# Designing a minibinder against a Bacillus DinB superfamily protein

The target is a DinB superfamily protein from Bacillus.

Target sequence: MKNSTHSVIGELNQLIAFVNSLDVVSKKIFFSPIYEGKWSPAAIIAHFMYWDRYILEERFEGMMNGELLQKSNMNVDNMNRLAKEYAHSGINKVQLIQEVCKTRQRLFDLLVDRNLGITFKIGSNEMTVNEYFKGMVEHDNHHIKQIMEFLKLVGNKI

Starting binder sequence: MPAEDLTQEQMEEIYRAFRRAVEALEREAARSGGMSREELRALLRRAIDLAFEIQDFIDGFPPPSVFDMSPFHRLTDRLYDVIVLVVERLAAQ

Backbone model:
Amino acid sequence: MKNSTHSVIGELNQLIAFVNSLDVVSKKIFFSPIYEGKWSPAAIIAHFMYWDRYILEERFEGMMNGELLQKSNMNVDNMNRLAKEYAHSGINKVQLIQEVCKTRQRLFDLLVDRNLGITFKIGSNEMTVNEYFKGMVEHDNHHIKQIMEFLKLVGNKI
Amino acid sequence: MPAEDLTQEQMEEIYRAFRRAVEALEREAARSGGMSREELRALLRRAIDLAFEIQDFIDGFPPPSVFDMSPFHRLTDRLYDVIVLVVERLAAQ
């Protein structure tokens, strides 16, 4: 409770500000892998969008109704591959940023003012909606850190 | 879906194995003041390799995972600190 200003809803929304801030990054850097063989910033934010879409399309209604959701009805590697392919499909930086932010905005709008204490299940695992999205925020923050450290290293060379 | 088939006990065993590897690199980094350039580069490579190994493990789960992954994220944070220290030691040579 001490972190009411850090509610999971507010933290989900912080991604939008971060992704918009990538507009200042050059096209070359935005589409370059953060390390050899790893995702680019573009692929990472597309990854955010593809998982947000999955939640919106496949999990959100059932979750808010307290239902039992199917475990692993999505191939994780295939989802991540599709996101990477989309990021490198020829889409421009500004368009990708706008799409990622719009998708997260839609998720935020559906969650604001909702009861996040609703309990639901994925397979045998029971959790609240709040706990589910807290895990999403932790995942977001991990990737944000990856991008930020990459940009620091590139900025020092430039 | 093999990652989602792990038990909590198996997850804890994997965490402890990663933690031990991170701690070993931290101890080496703490003693790195006398290392040669070649030794520092080897230490740096090992820290980077472990950080990506942990990252690959994390990325094998749907976000969010049913498991609490924050302990694994904290291990990668510790490895970044090792990497920074070793890079600074290399720069000082």

All structures and outcomes described here are computed predictions, and none has been measured in the laboratory.

## Helix 2 and the binder's loops

Candidate 1 carries F52D/I58A in the binder's helix 2. In the starting design, its parent, F52 rests against target Y35 and K38, while I58 grazes target H142. The candidate is a poorer predicted binder and cannot be placed reliably on the target. Both mutations remove hydrophobic surface, a plausible cost, but their effects cannot be separated.

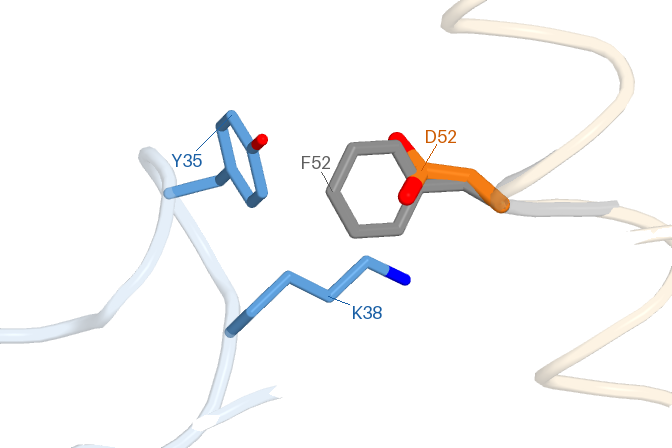
F52D laid onto the parent's pose near target Y35 and K38, with the old side chain gray, the new one orange and target residues blue. The close-ups each come from a single predicted structure, whose polar contacts are dashed; the text counts only contacts that most of the models share.

Candidate 2 alters the loop after helix 2 with F61E/V66L. Binder F61 brushes target V76, and V66 lies against target N125. The result is a poorer predicted binder with no dependable pose. Either the new charge at 61 or the different branching at 66 might unsettle the loop.

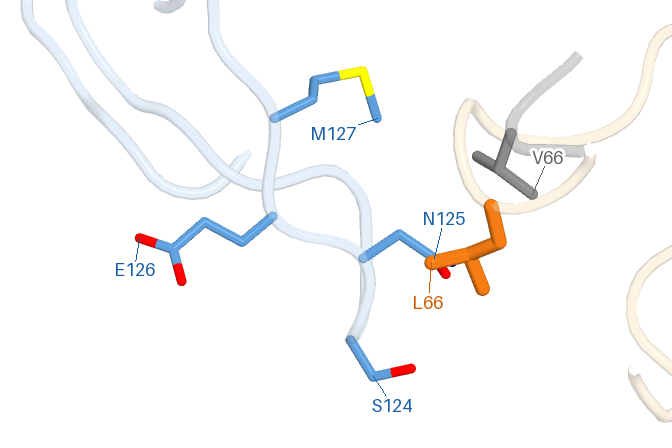
V66L laid onto the parent's pose beside target S124, N125, E126 and M127.

Candidate 3 makes one mutation near the N terminus, E4Y, where the glutamate has a backbone hydrogen bond with target K71. It is a poorer predicted binder, and its placement is uncertain. A backbone bond need not depend on the side chain, so the loss of negative charge near the lysine may matter more.

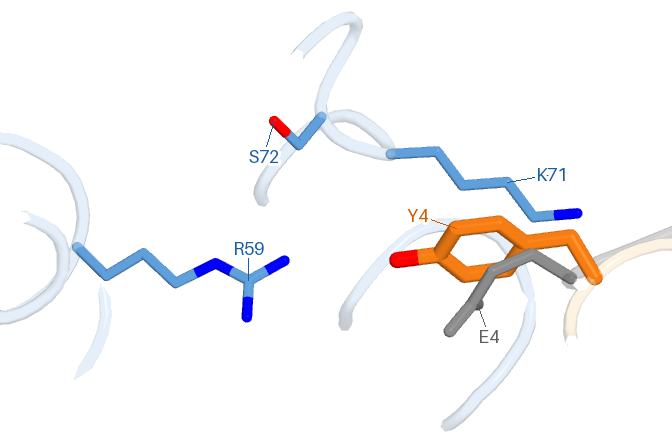
E4Y with target R59, K71 and S72.

In candidate 4, D59T/P64Y, the original aspartate lightly touches target V76, N80 and H143, and the proline nestles against target Y132, G135 and M136. The pair gives a poorer predicted binder without a trustworthy pose. Tyrosine may be too bulky for the proline's site, although D59T could also be responsible.

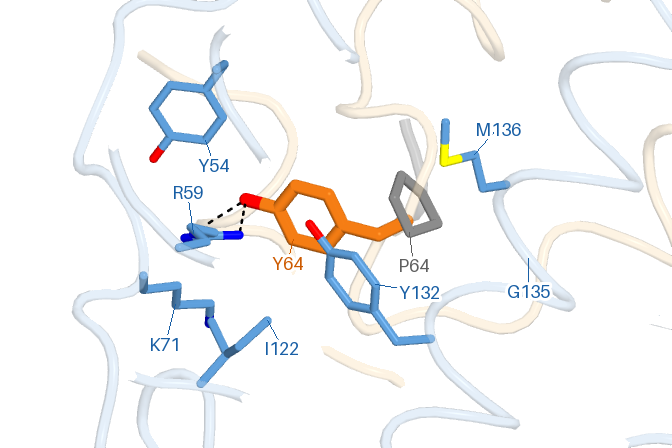
P64Y among target residues including I122, Y132, G135 and M136.

Candidate 5 combines F52Y/P63I. Binder F52 contacts target Y35 and K38, and P63 sits against target W51 and H139. As a predicted binder it is about equal to the parent, which is retained. Y52 additionally reaches target I34, I63 adds target H47 and M136, and binder D59 gains a hydrogen bond to target H143. Keeping an aromatic ring at 52 and a nonpolar residue at 63 seems tolerable, but the wider contact brings no net gain.

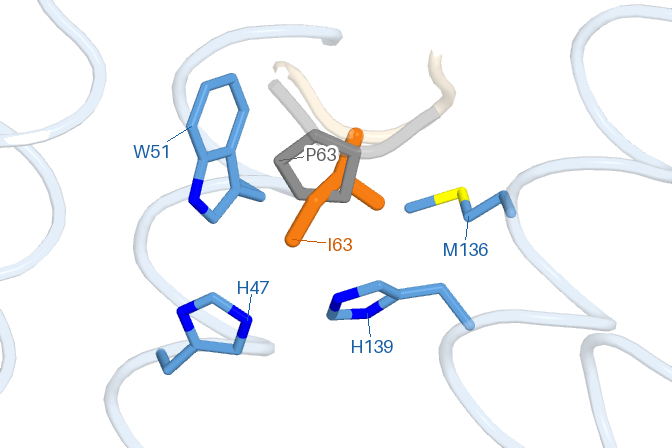
P63I with target H47, W51, M136 and H139.

Candidate 6, D59T/F61M, replaces two residues with only glancing contacts: D59 with target V76, N80 and H143, and F61 with target V76. This is a poorer predicted binder, with no reliable docking. Such slight contacts do not explain the loss. D59T also appears in candidate 4, but in neither case alone.

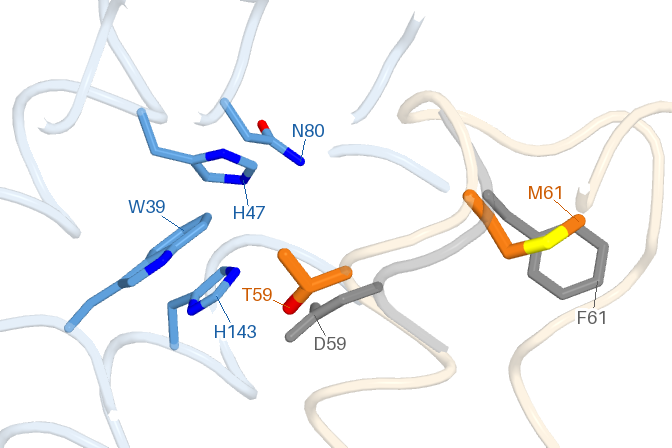
D59T/F61M near target W39, H47, N80 and H143.

## Helices 2 and 3 along the target's histidine-bearing helix

Candidate 7 introduces G60Y/D77S. Binder G60, at the end of helix 2, just reaches target V76, and D77 in helix 3 forms a salt bridge with target K145. A poorer predicted binder results, and its pose is unresolved. Serine cannot supply the charge pair, and tyrosine may disturb a helix end suited to glycine.

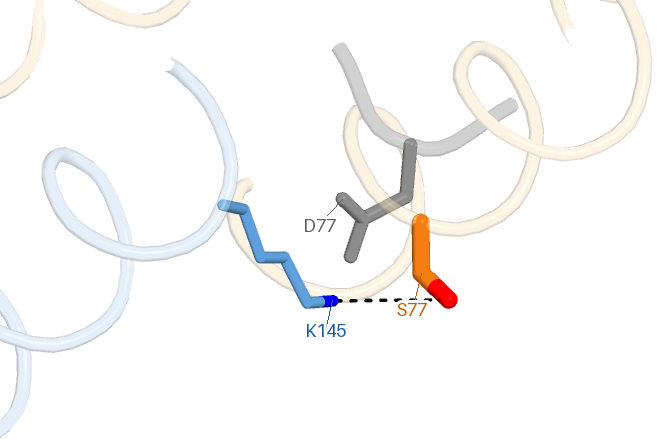
D77S opposite target K145.

Candidate 8 carries I58Y/H73Y. Binder I58 scarcely meets target H142, while H73 leans on target E138 and H142. It is a better predicted binder and becomes the parent. Y58 lies against target H142 and hydrogen-bonds to it, while binder Q55 loses its hold on that histidine. Y73 spans target E138, H139 and H142. Fuller coverage of this helix probably helps, though this comparison alone cannot credit either tyrosine.

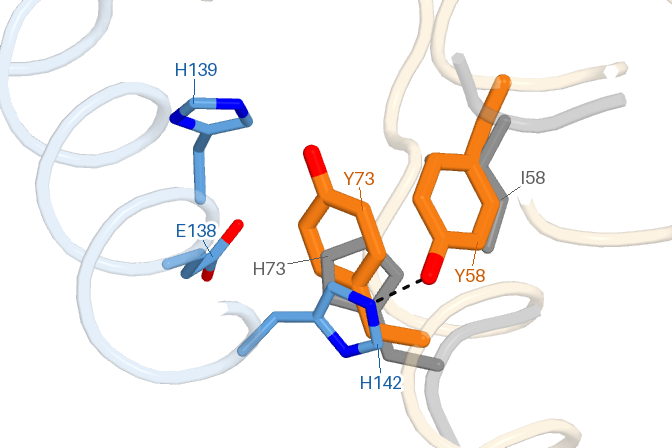
I58Y/H73Y with target E138, H139 and H142.

Candidate 9 adds D5H/P63M to the new parent, in which D5 grazes target K71 and P63 rests on target W51 and H139. These mutations make it a poorer predicted binder. H5 has no persistent target contact, whereas M63 keeps the proline's partners and adds target M136. Losing an acid near the lysine, or proline's rigidity in the loop, may outweigh the extra packing.

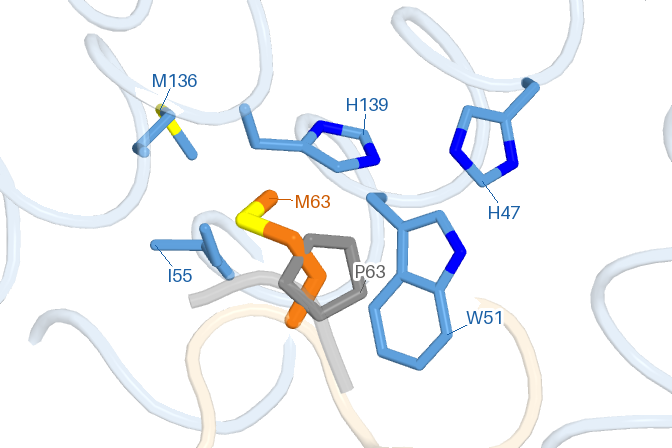
P63M among target H47, W51, I55, M136 and H139.

Candidate 10, I48Q/V84N, exchanges two hydrophobic side chains for amides. In helix 2, I48 contacts target Y35; in helix 3, V84 brushes target E149. The candidate is a far better predicted binder, and both mutations are carried forward. Q48 stays against target Y35, and N84 hydrogen-bonds to target E149, a partner better suited to an amide than to valine.

Elsewhere, binder R45 gains a salt bridge with target E36, binder D49 a hydrogen bond to target Y35, and binder D59 contact with target W39. The benefit may therefore reflect a broader settling of the interface, and cannot be assigned to one mutation.

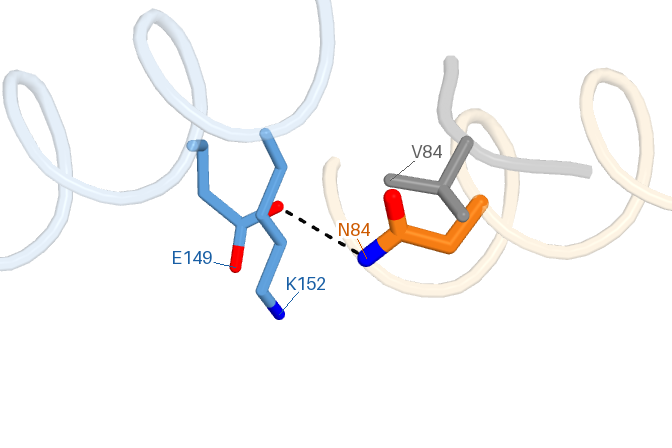
V84N beside target E149 and K152.

Candidate 11 makes the reversion Y58I, removing the tyrosine that contacts and hydrogen-bonds to target H142. It proves a better predicted binder and takes over as parent. I58 still packs against that histidine, and binder Q55 recovers its contact and hydrogen bond there, while trading its bond to target Q146 for packing. Binder P63 and P64 lose touch with target W51 and G135, respectively.

Y58 and Q55 apparently compete for the same histidine. The reversion also suggests that H73Y supplies the gain in candidate 8, although the surrounding sequence now differs.

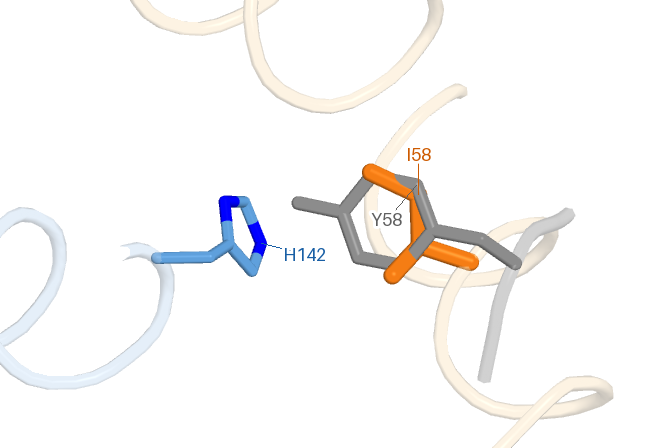
Y58I next to target H142.

## The target's Y35 loop and the polar contacts

Candidate 12 carries F52L/D56L. In the parent, F52 covers target I34, Y35 and K38, and D56 forms a salt bridge with the same lysine. It is a far poorer predicted binder. L52 no longer reaches target I34, and L56 touches target K38 without pairing with its charge. This loop probably favors a broad ring beside an acid, and leucine provides neither.

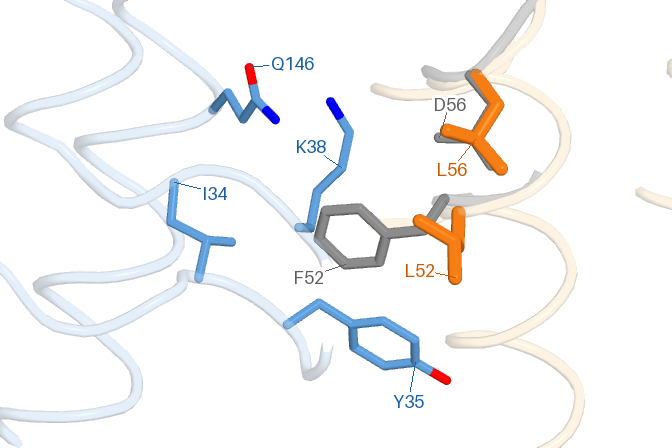
F52L/D56L with target I34, Y35, K38 and Q146.

Candidate 13, F52Y/Y73N, changes the ring lying on target I34, Y35 and K38 and the ring lying on target E138, H139 and H142. The outcome is a much poorer predicted binder. Y52 keeps the same partners, while N73 replaces packing with hydrogen bonds to target E138 and H142, and contacts along the binder's central loop shift. Since F52Y is tolerated alongside P63I in candidate 5, losing the ring at 73 is the likelier cause. New hydrogen bonds need not repay lost packing.

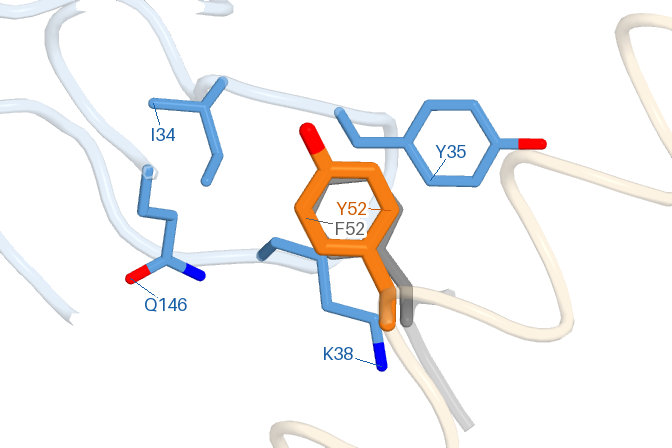
F52Y near target I34, Y35, K38 and Q146.

Candidate 14 has only N84Y, replacing the asparagine that hydrogen-bonds to target E149. Compared with the parent, it is a poorer predicted binder. Y84 makes no lasting contact with the target, which supports the inference that a compact hydrogen-bond donor suits this position.

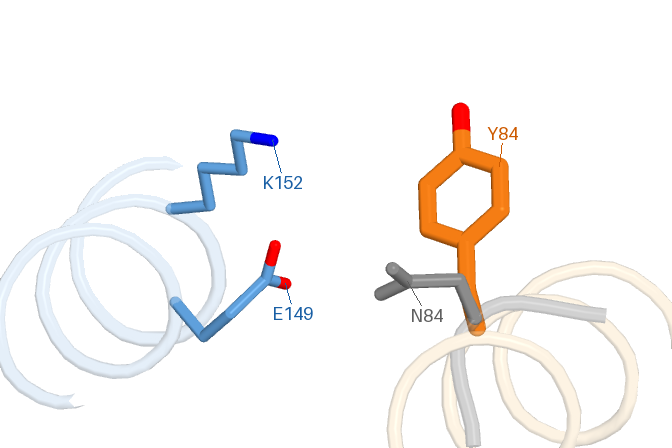
N84Y with target E149 and K152.

Candidate 15 combines Q55K/D77E. Binder Q55 hydrogen-bonds to target H142 and lies against both it and target Q146, while D77 now only grazes target K145. Together the mutations yield a far poorer predicted binder. E77 forms a salt bridge with target K145, but K55 loses target H142, and binder D59 loses its contact with target W39 and its backbone hydrogen bond with target N80. Disruption along helix 2 plausibly outweighs the new charge pair.

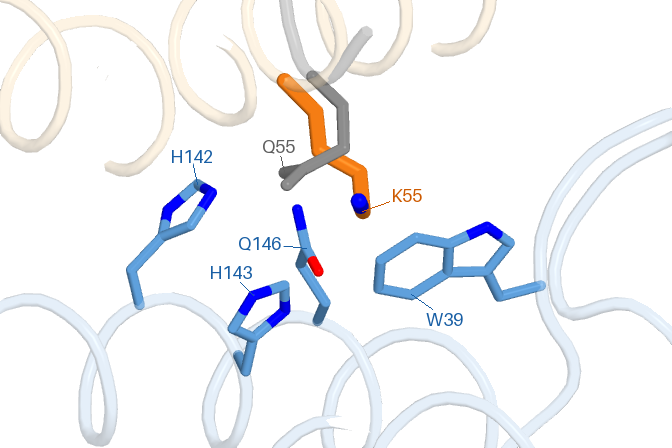
Q55K among target W39, H142, H143 and Q146.

## Helix 1 and the loop facing the target's strands

Candidate 16 carries Y15N/V66I. Binder Y15, in helix 1, has no sustained target contact, and V66 rests on target N125. This is a better predicted binder, and both mutations are kept. N15 likewise has no sustained contact, while I66 reaches target I122 as well as N125. Binder D5 gains a salt bridge with target K71, P63 exchanges target M136 for W51, and P64 regains target G135. Isoleucine adds nonpolar reach while keeping valine's β-branching, which may explain the gain, but an indirect effect of Y15N remains possible.

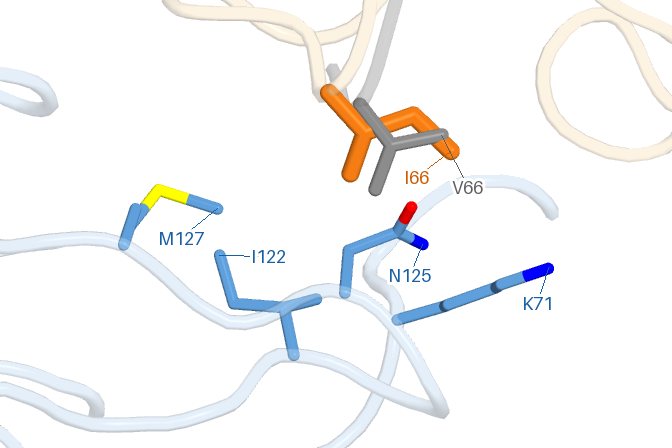
V66I beside target K71, I122, N125 and M127.

## The whole interface

Candidate 16 is the best of the series. It differs from the starting design by Y15N/I48Q/V66I/H73Y/V84N and is a far better predicted binder, with a confidently modelled interface.

Final binder sequence: MPAEDLTQEQMEEINRAFRRAVEALEREAARSGGMSREELRALLRRAQDLAFEIQDFIDGFPPPSIFDMSPFYRLTDRLYDVINLVVERLAAQ

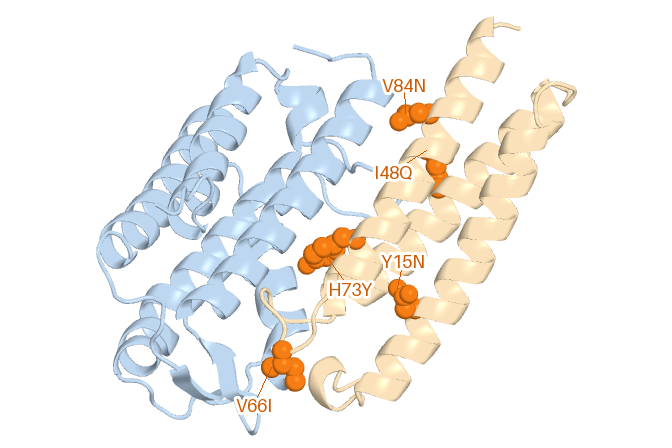
The final complex, with the target pale blue, the binder pale orange and side chains that differ from the start as orange spheres.

On binder helix 2, the predictions favor an aromatic ring at 52 against target I34, Y35 and K38, with an acid at 56 to pair with that lysine. Binder Q48 and D49 also meet target Y35. Glutamine at 55 hydrogen-bonds to target H142, and isoleucine at 58 appears to leave it room.

In the binder's central loop, the favored design keeps prolines 62 to 64 against the target surface around W51, Y132 and H139, and places isoleucine at 66 against target I122 and N125. On helix 3, the predictions favor tyrosine at 73 across target E138, H139 and H142, and a small amide at 84 facing target E149. The acids at binder positions 4 and 5 are retained near target K71 and N73.

The predictions argue most directly against tyrosine at binder positions 4, 58 and 84, each tested alone. The largest predicted losses come from paired mutations, and these caution against leucines at 52 and 56, a small polar residue at 73, and lysine at 55 combined with glutamate at 77.